Designing a minibinder against a DUF1508 domain-containing protein

The surface this binder covers is mostly helical, with aromatic and aliphatic side chains running between lysines and arginines, and loops at its edge. It belongs to a DUF1508 domain-containing protein from Galbibacter orientalis.

The target sequence, possibly one domain of the protein: MPIFLSYLKLTIKFRTQKLTIYYMFKILLIKNKALVAFEFKTPNNQLLFTSNYYASKEQALAVIEAIKDNTHYKYERKTNVDGKFYFVINTNNGEIIGKSQVYSSEAGMENGINTMKKNIPSAAIKSIN

The starting binder, with 69 residues and three helices: SEFERSFDTSGYSPEERRDFRRVMRAYRRFMRAVNRLYRNGDATDASLDRAFERFMRRVDRMAAEAMQQ

The two are predicted to dock like this:
């Protein structure tokens, strides 16, 4: 195959796959004995948010669906003892769902909130075996 | 990666295989840059697009260099 046609096919594939390369986020169910939590991750496995543990897979899935609905929870901005930034997600009743990774700046945390809000509705749910 | 394995390279000449490996190294560099943007909270539509276009410009330069050989 001519070298030019090889590179052309590669560039076409990269441009057509752009959305799947860095926008397909995932939610991983994590078990610790009988307890279940979930993690929200980028396509490249960067951990963005970790939930609390729930008594069952069914409870964890219900929480995930509530977050995806984007109507019954709120993001609260926090600062830890080192002056770093993170957010938590609470239900409207004040129940803490989980917390984000730590960011070195307020702007970084705000970008993290926007990333999660934008991408969690379409994130694929996966189990770790 | 699963994306890298999605390419059918079975019919590649030695030259095509060398070029493919060179492009794949650039792709992995791009993916590491994207991961850093998310980890640091620097990922926005603009910064992700800049990282992607930088990668594509690198591939375009490789193609131009190969055609001069």
């Amino acid at each position: 195959m001519p070298i030019f046609l090889s590179y052309l096919k590669l560039t076409i594939k990269f441009r057509t796959q752009k959305l799947t390369i860095y926008y397909m986020f995932k939610i991983l169910l994590i078990k610790n004995k009988a307890l279940v939590a979930f993690e929200f991750k980028t396509p490249n496995n960067q951990l963005l948010f970790t939930s609390n543990y729930y008594a069952s897979k069914e409870q964890a899935l219900a929480v995930i669906e509530a977050i995806k609905d984007n109507t019954h929870y709120k993001y609260e901005r926090k600062t830890n003892v080192d002056g770093k930034f993170y957010f938590v997600i609470n239900t409207n009743n004040g129940e803490i769902i989980g917390k984000s990774q730590v960011y070195s700046s307020e702007a970084g945390m705000e970008n993290g909130i926007n990333t999660m809000k934008k991408n969690i509705p379409s994130a694929a749910i996966k189990s770790i075996n | 990666s699963e994306f890298e394995r999605s390419f059918d390279t079975s019919g590649y000449s030695p030259e095509e295989r060398r070029d493919f490996r060179r492009v794949m190294r650039a792709y992995r560099r791009f993916m590491r840059a994207v991961n850093r943007l998310y980890r640091n909270g620097d990922a926005t539509d603009a910064s992700l697009d800049r990282a992607f276009e930088r990668f594509m410009r690198r591939v375009d330069r490789m193609a131009a260099e190969a055609m001069q050989q």

All structures and outcomes here are computed, and none is measured. Every mutation is in the binder and is made on, and compared with, the best design so far.

Binder Asp19 in helix 2 and Ala63 in helix 3 both rest on target Tyr7. What do D19E and A63M together do to the bound state? They are predicted to stabilise it, and both are kept. Glu19 hydrogen-bonds to the target's Tyr7 and reaches its Ile3, while Met63 adds its Phe4. Longer side chains probably cover this patch better, though neither mutation can take the credit alone.

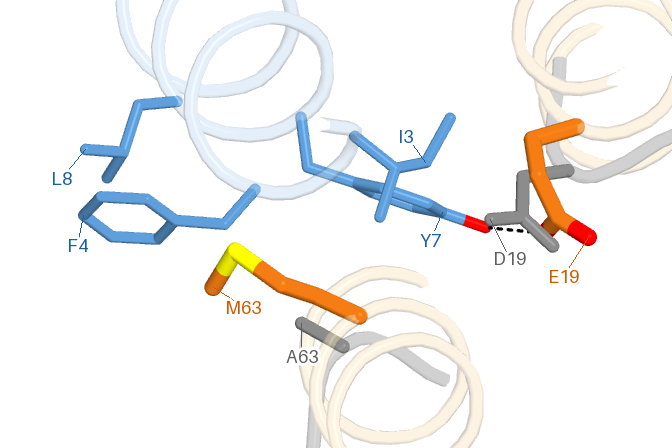
D19E and A63M near target Ile3, Phe4 and Tyr7, with old side chains gray, new ones orange and target residues blue. Dashes in these pictures mark polar contacts in a single prediction; the text counts only contacts that most of the models share.

Met24, in binder helix 2, lies against target Phe14. Does M24H help, hurt or do neither? It hurts the predicted binding and is dropped. His24 makes no lasting contact, and binder Ser6 loses a hydrogen bond to target Lys13. A polar ring is probably a poor substitute for flexible, oily methionine here.

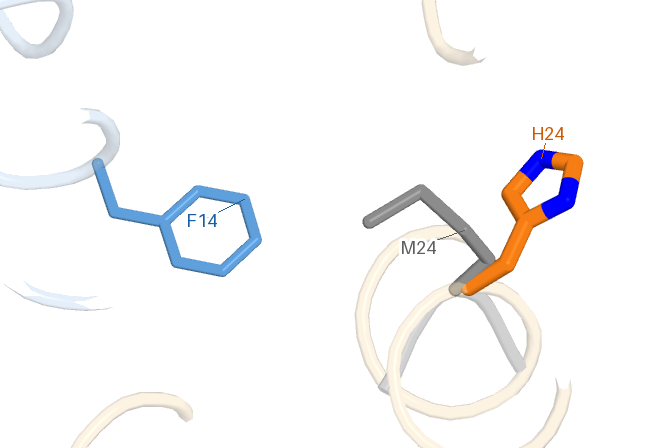
M24H beside target Phe14.

In binder helix 3, Met62 touches target Tyr7, and Met63 touches both it and target Phe4. Would M62I with M63G gain or lose affinity? A large loss is predicted, so both methionines stay. Ile62 leaves the target and Gly63 only grazes target Leu5. The aromatic patch loses cover, and glycine may also weaken the helix.

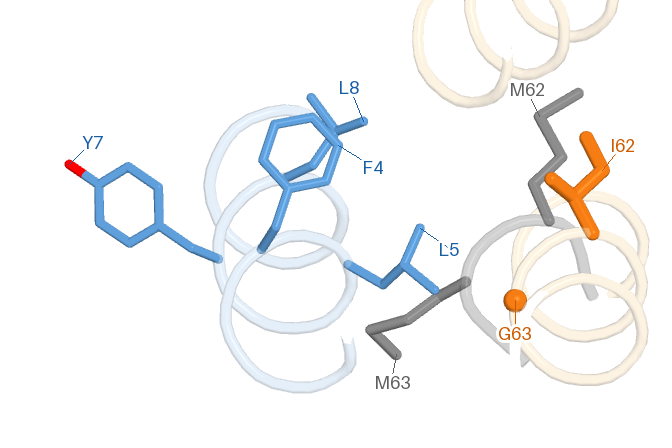
M62I and M63G near target Phe4, Leu5, Tyr7 and Leu8.

Binder Asp45, in helix 3, forms a salt bridge with target Lys118. How does D45W affect the bound state? The modelled complex is destabilised, and Asp45 stays. The tryptophan meets target Tyr22 and Ala124, but the binder shifts position. The new packing apparently cannot repay the lost charge pair and the disturbance elsewhere.

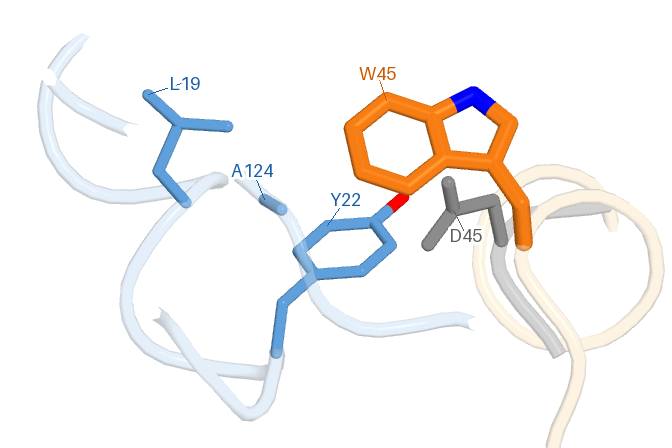
D45W near target Leu19, Tyr22 and Ala124, with the old binder overlaid on the new pose.

Asn40, ending binder helix 2, only brushes target Tyr103 and Gly108. Is N40D helpful, harmful or neutral? It is predicted to help, and is carried forward. Asp40 is just as marginal, so its own contacts do not explain the gain. The effect may be indirect: the backbone of binder Ala43 now hydrogen-bonds to target Asn111, and binder Asp45 to target Tyr23.

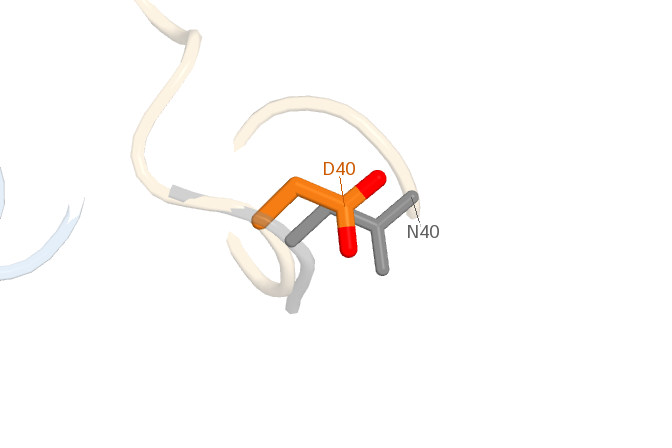
N40D, with no target residue close enough to be drawn.

Val59, in binder helix 3, sits against target Tyr7. Is V59A likely to raise or lower affinity? Predicted affinity falls, and valine remains. Alanine scarcely reaches the ring, presumably leaving a gap in the packing.

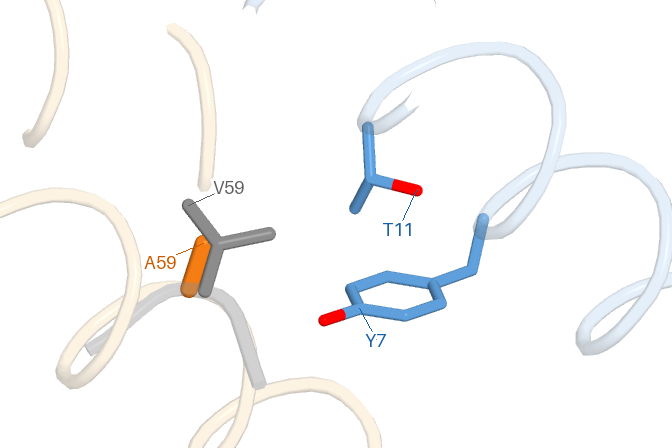
V59A near target Tyr7 and Thr11.

In binder helix 2, Glu19 contacts target Ile3 and hydrogen-bonds to target Tyr7, while Arg39 lies on target Gln46 and bonds through the backbone to target Gln101. What happens to the bound state with E19Q and R39L? It is predicted to be strongly destabilised, and neither is kept. The binder can no longer be placed reliably, so there are no contacts to interpret. Either lost charge could matter.

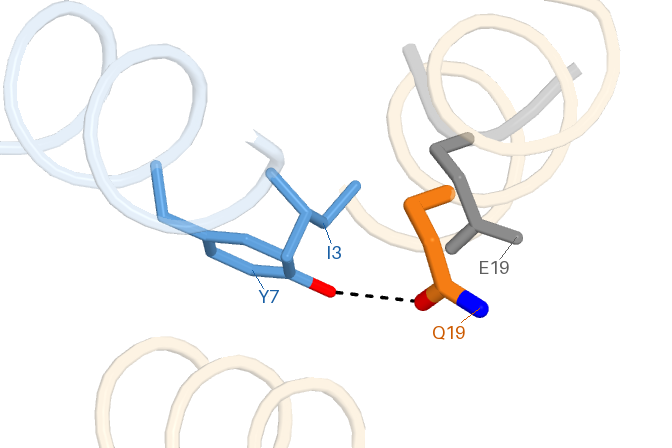
E19Q near target Ile3 and Tyr7.

Asp49, in binder helix 3, makes a salt bridge with target Lys18. How would you rate D49G? It hurts predicted binding badly and is discarded. Glycine holds no steady contact with the target. The likely costs are the missing charge pair and a floppier helix.

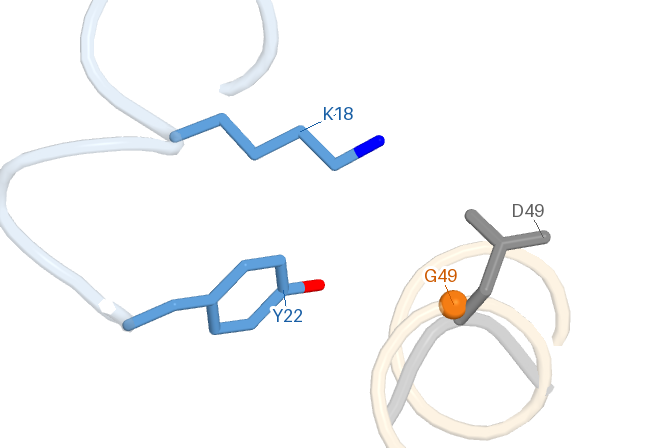
D49G near target Lys18 and Tyr22.

Binder Arg22, in helix 2, skims target Tyr7, and binder Met62 presses against it. Should R22K with M62L gain or lose affinity? A gain is expected, and both join the best design so far. Lys22 stays clear of the target while Leu62 keeps the ring contact. Leucine may fit more snugly, but the contacts do not show which mutation matters.

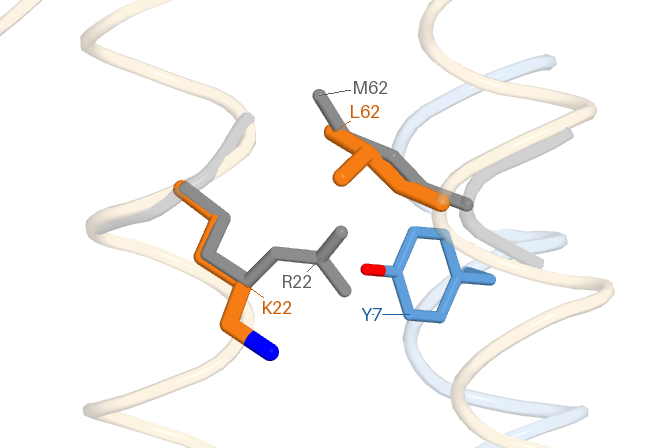
R22K and M62L around target Tyr7.

In binder helix 3, Leu48 nestles against target Tyr22 and Tyr23, with a backbone hydrogen bond to the former, and Phe55 meets target Phe14. How does the bound state respond to L48F and F55Q? The prediction is severe destabilisation, and both are rejected. No dependable binding arrangement emerges. Phenylalanine might crowd the tyrosines, or glutamine might spoil a hydrophobic contact.

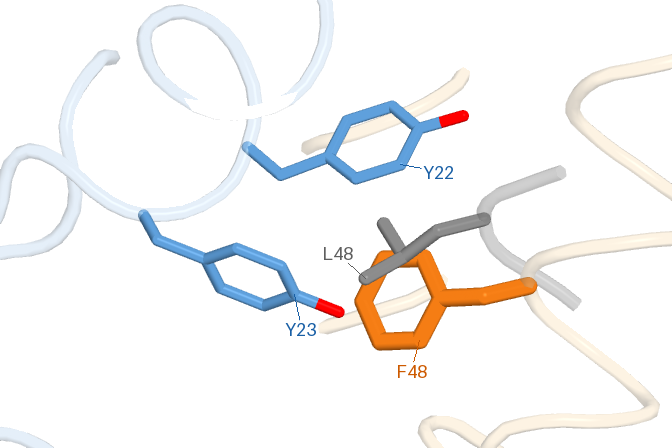
L48F near target Tyr22 and Tyr23, overlaid on the earlier design's pose.

Return to binder Glu19, which spans target Ile3 and Tyr7. Does E19H help, hurt or leave things alone? It hurts greatly in the prediction, so glutamate stays. His19 keeps Ile3 but loses Tyr7, as do binder Val23 and Leu62, although binder Asp60 picks up a hydrogen bond to that tyrosine. Glutamate's reach and acidic tip probably help organise this patch.

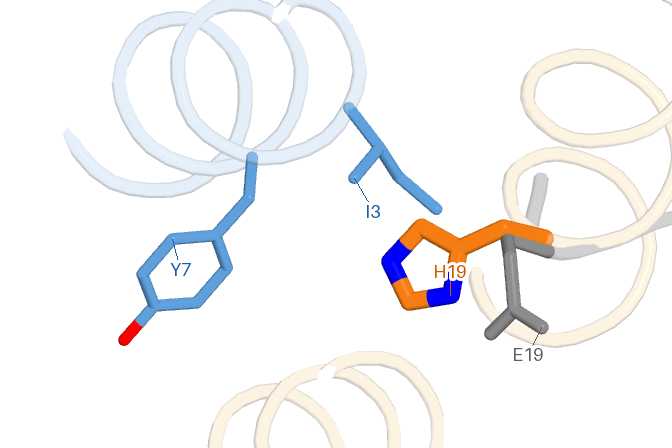
E19H near target Ile3 and Tyr7.

Binder Arg39 contacts target Gln46 and Gln101, and binder Met63 covers target Phe4 and Tyr7. Which way does affinity move with R39W and M63D? It is expected to drop sharply, and the pair is set aside. The binder's placement becomes uncertain. A bulky ring among polar residues or a charge against aromatic rings could each be responsible.

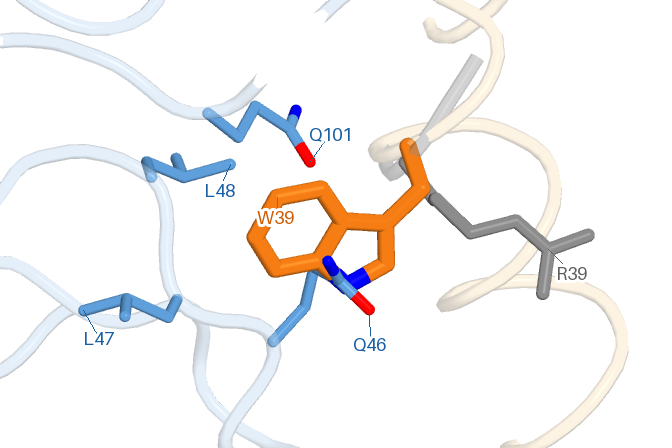
R39W near target Gln46, Leu47, Leu48 and Gln101, overlaid on the earlier design's pose.

Glu2, in binder helix 1, forms a salt bridge with target Lys126, and binder Leu48 lies on target Tyr22 and Tyr23. What is the impact of E2D and L48V on the bound state? It is heavily destabilised in the calculation, and neither is adopted. No trustworthy complex is found. Both side chains keep their character but get shorter, so lost reach at either site is a plausible cause.

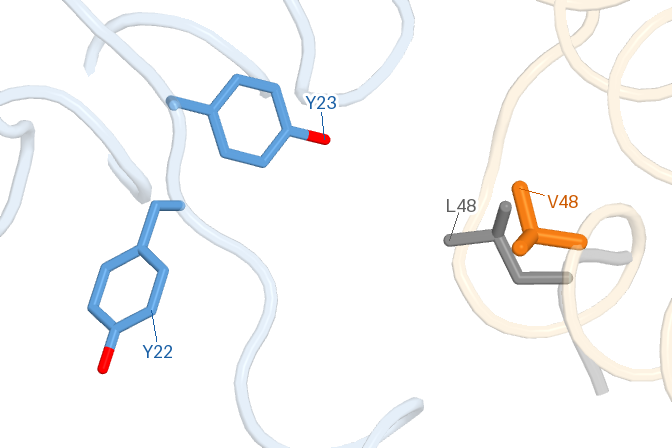
L48V near target Tyr22 and Tyr23.

Glu15, in binder helix 2, leans on target Ile3. Would you call E15D helpful, harmful or neutral? It is predicted to be about neutral, and Glu15 is retained. Aspartate hardly reaches the isoleucine, which suggests that this peripheral contact contributes little.

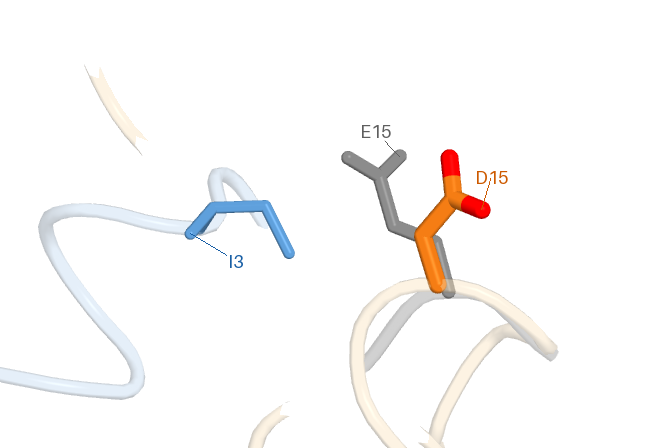
E15D beside target Ile3.

Binder Arg39 sits by target Gln46 and Gln101, and Gly41, in the following loop, makes a backbone hydrogen bond to target Asn111. Is affinity likely to rise or fall with R39L and G41Y? A steep fall is predicted, and both are dropped. The binding position is again unresolved. The loop may need glycine's small size and flexibility, but R39L also appeared in an earlier unfavorable pair and could be the cause.

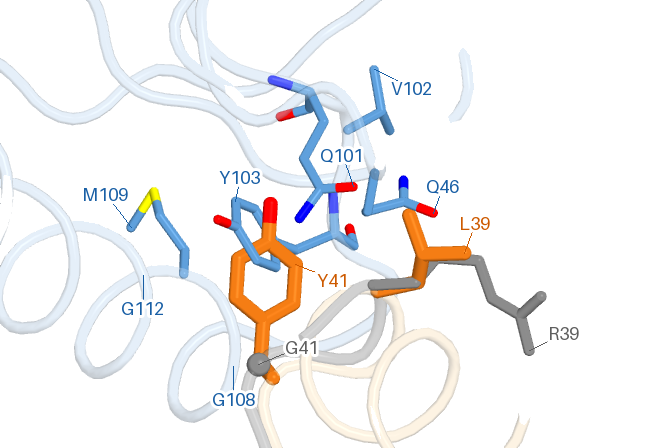
R39L and G41Y near target Gln46, Gln101, Tyr103 and Gly108, overlaid on the earlier design's pose.

Binder Asp45 now hydrogen-bonds to target Tyr23, and binder Leu62 rests on target Tyr7. How do D45V and L62I bear on the bound state? They are predicted to destabilise it greatly, and are not kept. Val45 touches target Ala124, Ile62 loses its hold on the target, and the binder shifts. As with tryptophan, a hydrophobic residue at binder position 45 may draw it out of place, though the two mutations cannot be separated.

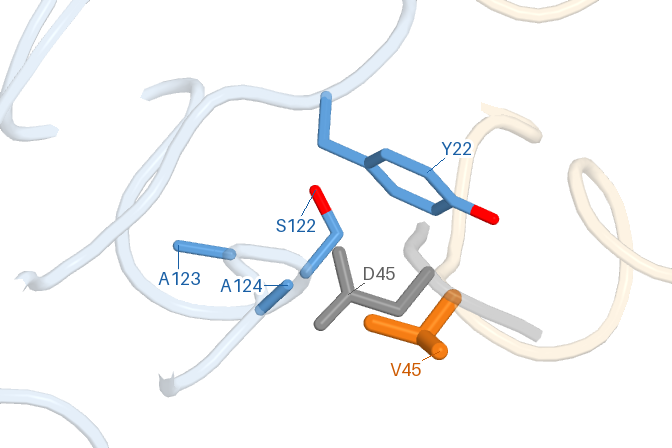
D45V near target Tyr22, Ser122, Ala123 and Ala124, with the old binder overlaid on the new pose.

The best design overall carries D19E, R22K, N40D, M62L and A63M. Its predicted binding is far better than that of the start, and its interface is modelled with confidence.

Its sequence: SEFERSFDTSGYSPEERREFRKVMRAYRRFMRAVNRLYRDGDATDASLDRAFERFMRRVDRLMAEAMQQ

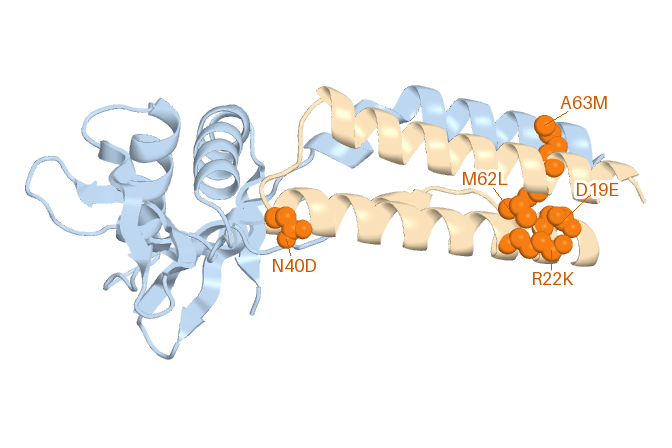
The final complex, with the target pale blue, the binder pale orange and side chains that differ from the start as orange spheres.

So what does this target want? The predictions favor hydrophobic cover along its helical face. Binder Phe3, Phe7, Val23, Tyr27, Phe52, Phe55 and Met56 gather around target Phe14, and Tyr38 reaches target Phe25, though most of these were never varied. Around target Phe4 and Tyr7, the favored binder residues are Val59, Leu62 and Met63, with Glu19 supplying a hydrogen bond. Methionine is preferred to histidine at binder position 24.

The predictions also favor acidic binder residues at 45 and 49, by target Tyr23 and Lys18, and aspartate over asparagine at 40. Binder Glu2, Arg39, Gly41 and Leu48 look worth keeping, although they were changed only in pairs. The changes to avoid, on this computed evidence, are shrinking the side chains that cover target Tyr7, removing charges at the interface, and placing histidine at binder position 19, hydrophobic residues at 45 or, less certainly, isoleucine at 62.